User: How can a binder grip a site where nonpolar patches lie among lysines, arginines and aspartates? The target is the nucleotide-binding protein BamMC406_2474 from Burkholderia ambifaria.

Target: MPSFDVVSEANMIEVKNAIEQSNKEISTRFDFKGSDARVEQKERELTLFADDDFKLGQVKDVLINKLAKRNVDVRFLDYGKVEKIGGDKVKQIVTVKKGVTGDLAKKIVRLVKDSKIKVQASIQGDAVRVTGTKRDDLQSVIAMLRKDVTDTPLDFNNFRD

Starting 79-residue minibinder: MEEEFRALPPLIKTPEQRHLYYYLQAQYEGYVEARAAGEGGEAEAEIFRRRVLRLLRAIRRKVPRRDRPAFDAMIRALQ

Predicted structure:
Amino acid sequence: MPSFDVVSEANMIEVKNAIEQSNKEISTRFDFKGSDARVEQKERELTLFADDDFKLGQVKDVLINKLAKRNVDVRFLDYGKVEKIGGDKVKQIVTVKKGVTGDLAKKIVRLVKDSKIKVQASIQGDAVRVTGTKRDDLQSVIAMLRKDVTDTPLDFNNFRD
Amino acid sequence: MEEEFRALPPLIKTPEQRHLYYYLQAQYEGYVEARAAGEGGEAEAEIFRRRVLRLLRAIRRKVPRRDRPAFDAMIRALQ
């Protein structure tokens, strides 16, 4: 039976490279000299540090620019609360979203069901598998999901006959 | 088309809009480069064009109504 997977994955190699470039720029700019400004990465958690809220915004701008230049879709980013860490210094955790899980997976299954297209959608780990009998129906599902899911980048792979 | 794109930066006000704009700018630069490659860059240019259009529409929804015509002009220039 024809099928495909709905997936959502950022290129984590490019994320790592963007962070390295961000820290290099921060280390050389005179407006960050002597400051605690930096980006730390632990897997998908990016922690931004700065000496105040204004500098935190500047650190974020540097990071987002490097991510954008490396073709990382900024919609993968989930911004945490800004936290005070003493002496006016601040931090913010920014998470790179992974996979089609939780609420996103349920939303996609619901959209497929509500579309009335003759396909089945099932959650398979961090993907949603769409299965049908007609390739035209599968293409209709792809078109609908691209139109209706705008808050997270989607990709479509593992096409099977 | 370049004139329409240059009209957009003054309309970017919030941090959220600015971060989308950074990604838009990178995709637009990719589009221009792929077009400059001529016959060999057509498929790549189309990928960038679709991304630029999606990003323009996303930012358009976030700007005041009076600023939307500038985004519409850029969208038309790409279509």

Reply: It has to cover nonpolar surface without burying unpaired charges or forcing like charges together. All structures and outcomes here come from a prediction model, so real binding may differ.

User: What does changing binder Leu55 to Ala, in helix 3, do?

Reply: The starting design has no reliable placement on the target, so Leu55 has no contacts to describe. Predicted binding is greatly improved, and the mutation is kept. Ala55 makes no consistent target contact, so the smaller side chain may help indirectly, perhaps by relieving crowding.

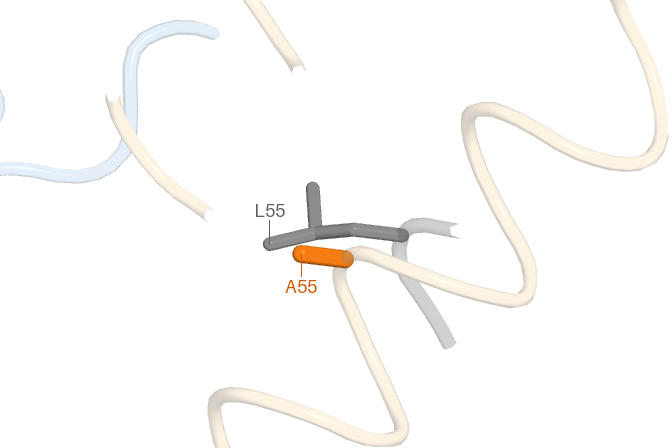
Leu55 to Ala, with the old side chain gray and the new one orange; target residues, blue elsewhere, are too distant to appear. Here and below, any dashes link polar atoms that lie close in one sampled model; only those that persist from model to model count as bonds in the text.

User: And Arg50 to Tyr, in the same helix?

Reply: Arg50 sits near the target's Arg146, another positive charge. The mutant outperforms the best design so far in silico and replaces it. Tyr50 rests against Arg146, probably easing repulsion.

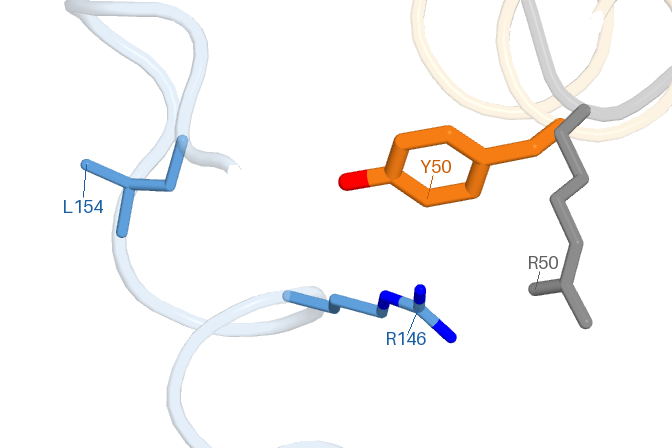
Arg50 to Tyr, with target Arg146 and Leu154.

User: What about Arg54 to Lys, one turn along?

Reply: Arg54 forms a salt bridge with target Asp73 and lies against Pro153 and the like-charged Arg75. The predicted effect is strongly negative, so Arg stays. The binder loses its reliable placement, suggesting that lysine's charge cannot replace arginine's reach and hydrogen bonding here.

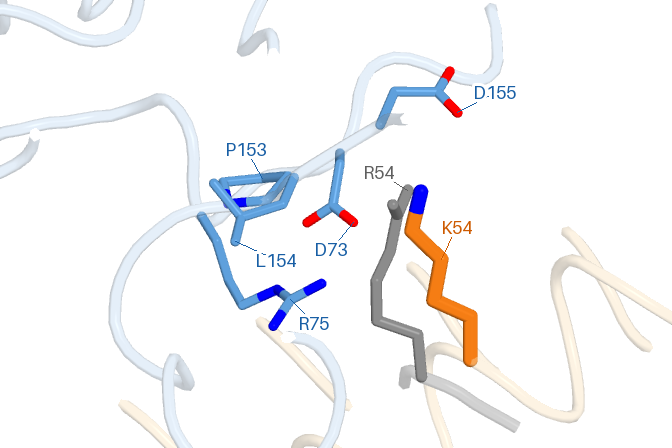
Arg54 to Lys, with target Asp73, Arg75 and Pro153.

User: How does Leu20 to Trp fare, in helix 2?

Reply: Leu20 contacts target Val74 and Arg75. This mutant is far inferior by the score and is dropped. No dependable binding arrangement remains, possibly because the indole is too bulky.

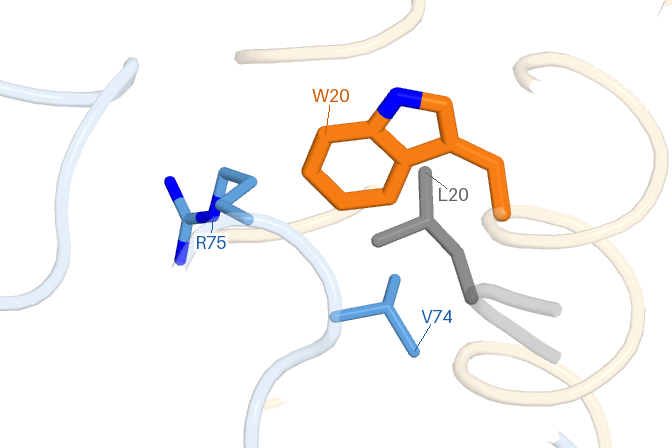
Leu20 to Trp, with target Val74 and Arg75.

User: And its neighbor, His19 to Asp?

Reply: His19 touches target Lys60 and Ile64 and hydrogen-bonds to Asp61. Predicted binding is reduced, so His stays. Asp19 still touches Ile64 and gains a salt bridge to Lys60, but facing Asp61 with a like charge probably costs more.

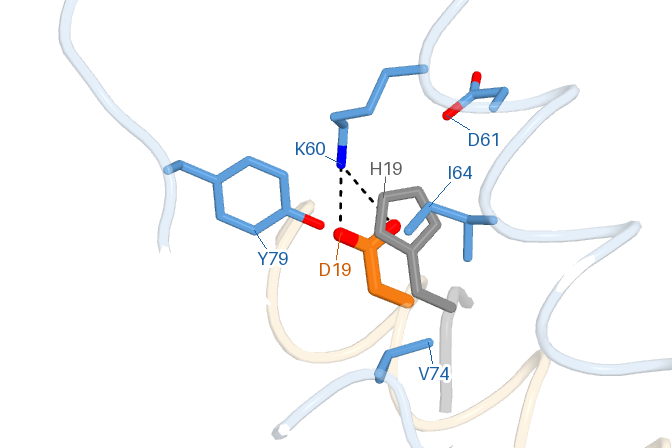
His19 to Asp, with target Lys60, Asp61 and Ile64.

User: What happens with Tyr50 to Glu?

Reply: Tyr50 leans on target Arg146. The mutant is slightly superior by the score and is carried forward. Glu50 keeps that contact and adds a salt bridge. Binder Arg54 loses its bridge to target Asp73, which may offset some of the benefit.

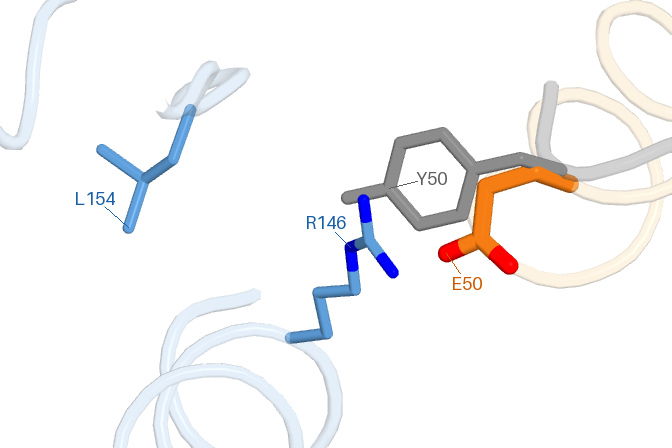
Tyr50 to Glu, with target Arg146 and Leu154.

User: Suppose Pro15 to Glu, Arg54 to Ser and Arg61 to Lys come together?

Reply: Pro15, in helix 2, has no lasting target contact. In helix 3, Arg61 touches target Thr150, while Arg54 now pairs with target Asp155, hydrogen-bonds to the Leu154 backbone and sits near Arg75. The predicted effect is positive, and all three are kept. Glu15 forms a salt bridge with target Lys60, though close to Asp61. Ser54 and Lys61 hydrogen-bond to target Arg75 and Thr150, respectively. Better polar pairing may explain the gain, but this mutant cannot apportion the credit.

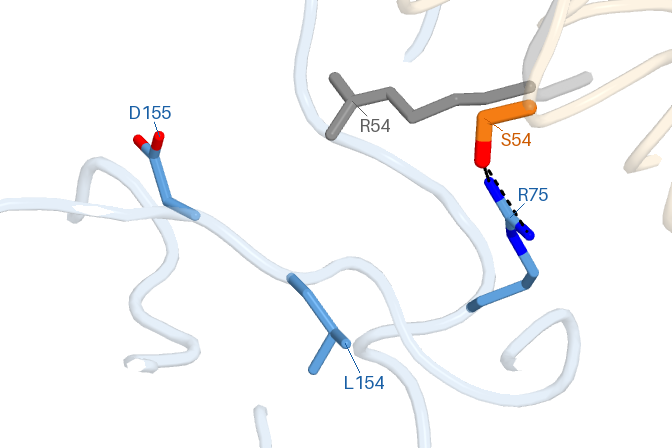
Arg54 to Ser, with target Arg75, Leu154 and Asp155.

User: What about Tyr23 to Arg, in helix 2?

Reply: Tyr23 lies across target Ala68 and the stretch from Asn71 to Val74. The mutant underperforms severely in silico and is discarded. The binder can no longer be placed with confidence, probably because a flexible, charged chain cannot cover this patch as a ring does.

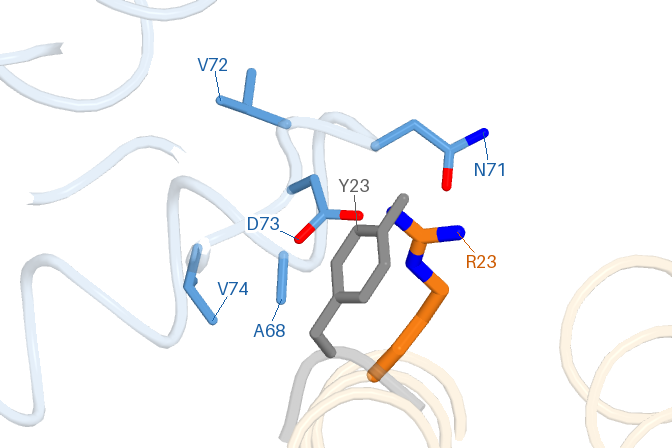
Tyr23 to Arg, with target Ala68 and Asn71 through Val74.

User: And Ala55 to Val together with Met74 to Phe?

Reply: Ala55 now grazes target Arg75, while Met74, in binder helix 4, has no consistent target contact. Predicted binding is improved, making this the best design so far. Neither new residue adds target contacts, so these do not explain the gain. Better packing within the binder is possible, from either mutation or both.

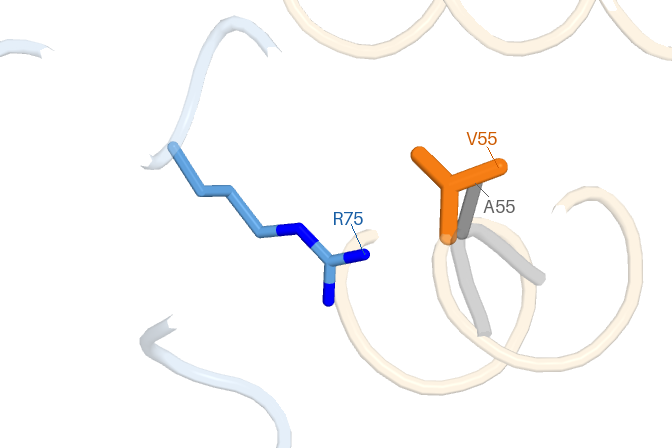
Ala55 to Val, with target Arg75.

User: What does Tyr23 to Phe do?

Reply: Tyr23 still covers target Ala68 and Asn71 through Val74. Predicted binding is essentially unchanged, and Tyr stays. Phe23 touches the same residues, suggesting that the ring matters more than the hydroxyl.

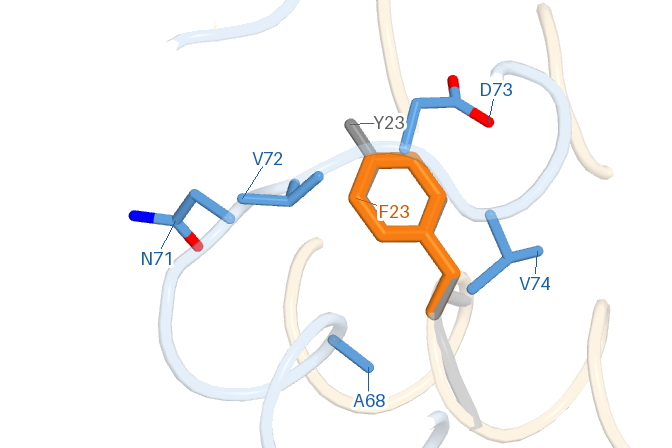
Tyr23 to Phe, with target Ala68 and Asn71 through Val74.

User: How about Ala58 to Trp, in helix 3?

Reply: Ala58 sits against target Arg75 and Thr150. The mutant is inferior by the score and is set aside. Trp58 also reaches target Asp151, but binder Arg57 and Lys61 lose their packing against target Lys147 and Thr150. The large ring may push the helix away.

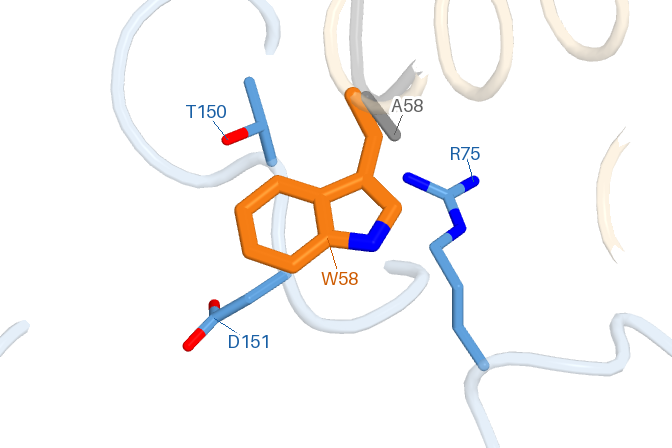
Ala58 to Trp, with target Arg75, Thr150 and Asp151.

User: And Ser54 to Arg, on its own?

Reply: Ser54 hydrogen-bonds to target Arg75 through both side chain and backbone. The reversal has a negative predicted effect, so Ser remains. Arg54 bonds to the target's Leu154 backbone but approaches Arg146, against which binder Glu50 no longer packs. Positive charge seems a liability beside these target arginines.

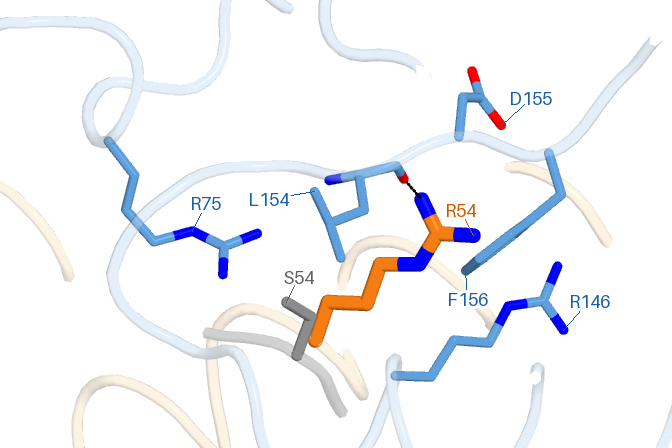
Ser54 to Arg, with target Arg75, Arg146 and Leu154.

User: What about Lys61 to Arg?

Reply: Lys61 touches and hydrogen-bonds to target Thr150. The two designs are about level by the score, and Lys is retained. Arg61 still touches Thr150 and bonds to the target's Asp148 backbone instead, so either long, basic side chain appears to serve.

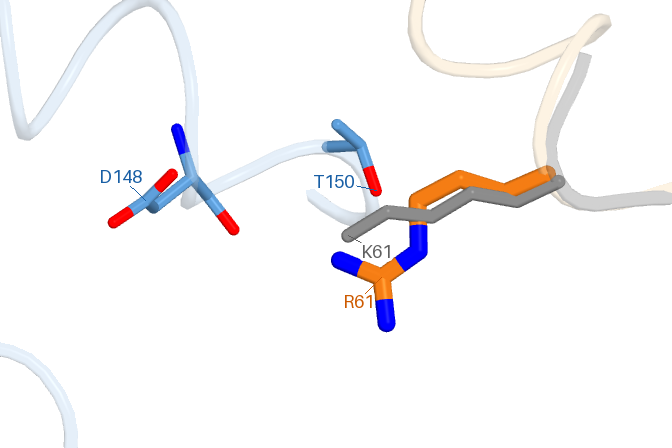
Lys61 to Arg, with target Asp148 and Thr150.

User: What if helix 2 takes Glu15 to Trp, His19 to Met and Leu20 to Gln?

Reply: Glu15 pairs with target Lys60, His19 contacts target Lys60, Asp61 and Ile64, and Leu20 rests on target Arg75. Predicted binding is sharply reduced, and none is kept. Trp15 lies against target Gly57 and Lys60, and Met19 against Ile64, Val74, Leu77 and Tyr79, while Gln20 only brushes Val74 and Arg75. The new packing probably cannot repay the lost polar bonds and leucine contact, though no single mutation can be blamed.

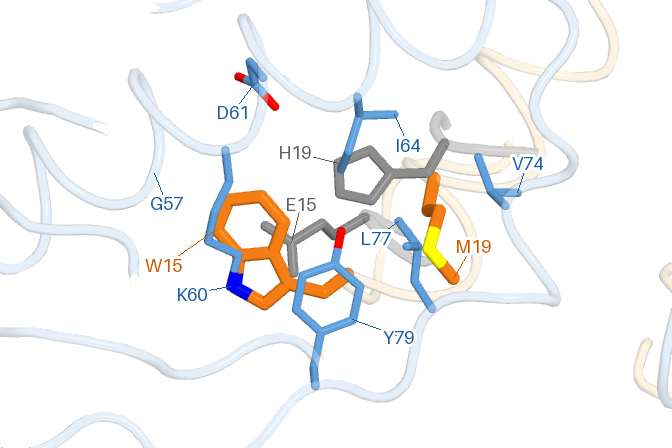
His19 to Met and Glu15 to Trp, with target Gly57, Lys60, Asp61, Ile64 and Tyr79.

User: How does Ala58 to Ser fare?

Reply: The Ala58 methyl meets target Arg75 and Thr150. In silico the mutant underperforms, so Ala stays. Ser58 keeps both contacts and adds a hydrogen bond to the Thr150 backbone, leaving the decline poorly explained. Stripping water from the hydroxyl may cost more than the bond returns.

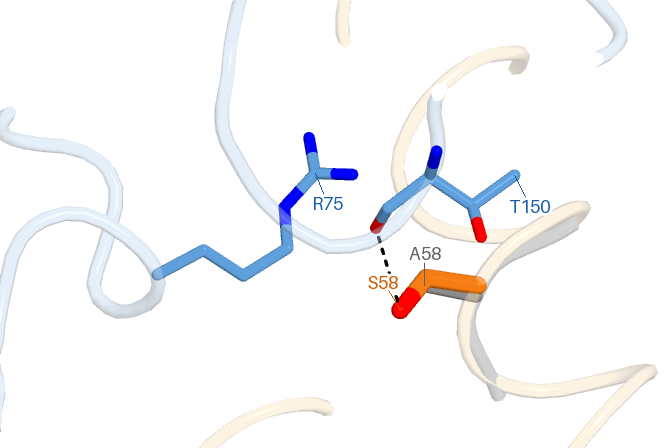
Ala58 to Ser, with target Arg75 and Thr150.

User: And Arg18 to Tyr, in helix 2?

Reply: Arg18 forms a salt bridge with target Asp61. The predicted effect is large and negative, so Arg is retained. Tyr18 hardly reaches Asp61, and binder His19 trades its hydrogen bond to Asp61 for one to target Tyr79. That acid probably needs the partners it has lost.

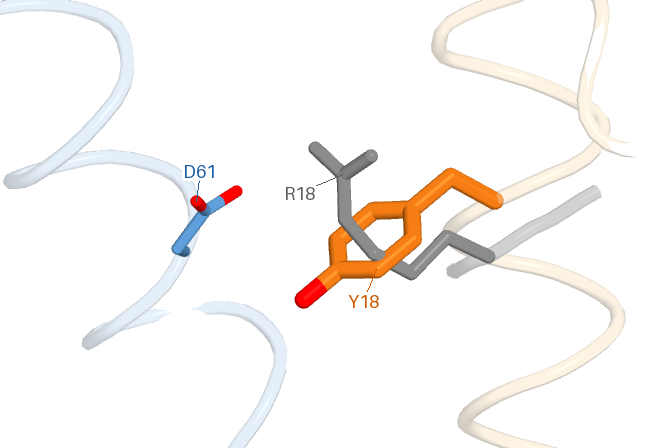
Arg18 to Tyr, with target Asp61.

User: What does Ser54 to Glu do?

Reply: Ser54 is hydrogen-bonded to target Arg75. The predicted effect is roughly neutral, and Ser stays. Glu54 forms salt bridges with target Arg75 and Arg146, perhaps offset by repulsion from Asp73 and the loss of binder Lys61's hydrogen bond to target Thr150.

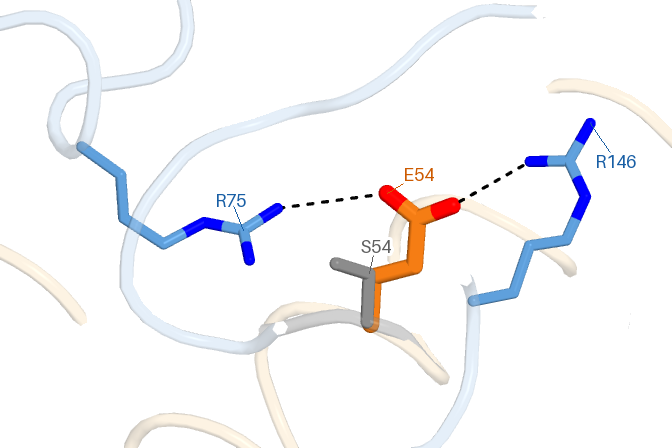
Ser54 to Glu, with target Arg75 and Arg146.

User: Which design is best overall?

Reply: The one carrying Pro15 to Glu, Arg50 to Glu, Arg54 to Ser, Leu55 to Val, Arg61 to Lys and Met74 to Phe. It is far superior to the start by the score, with a confidently predicted interface.

Its sequence: MEEEFRALPPLIKTEEQRHLYYYLQAQYEGYVEARAAGEGGEAEAEIFRERVLSVLRAIRKKVPRRDRPAFDAFIRALQ

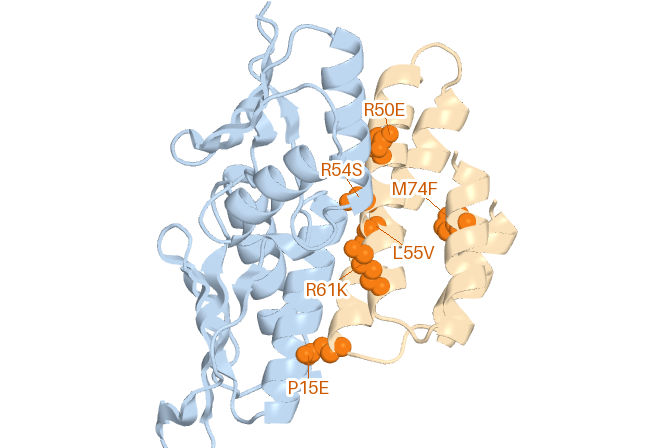
The final complex, with the target pale blue, the binder pale orange and side chains that differ from the start as orange spheres.

User: So what does this target want from a binder?

Reply: The predictions favor an interface carried by binder helices 2 and 3. On helix 2, they favor Arg18 and His19 facing target Asp61, Leu20 against target Arg75, and Tyr or Phe at 23 over target Ala68 and Asn71 through Val74. Binder Glu15, Tyr22, Ala26 and Gln27 add contacts whose individual value is untested.

On helix 3, they favor Glu50, or nearly as well Tyr, opposite target Arg146, Ser or Glu at 54 beside target Arg75, a small nonpolar Ala58, and Lys or Arg at 61 by target Thr150. Position 55 does better with something smaller than Leu, although Val appears only alongside Phe74.

They disfavor Trp at 20 or 58, losing the ring at 23 or the salt bridge at 18, an acid at 19, and positive charge at 50 or 54. Extra contacts alone do not ensure better predicted binding: size and neighboring charges also have to fit.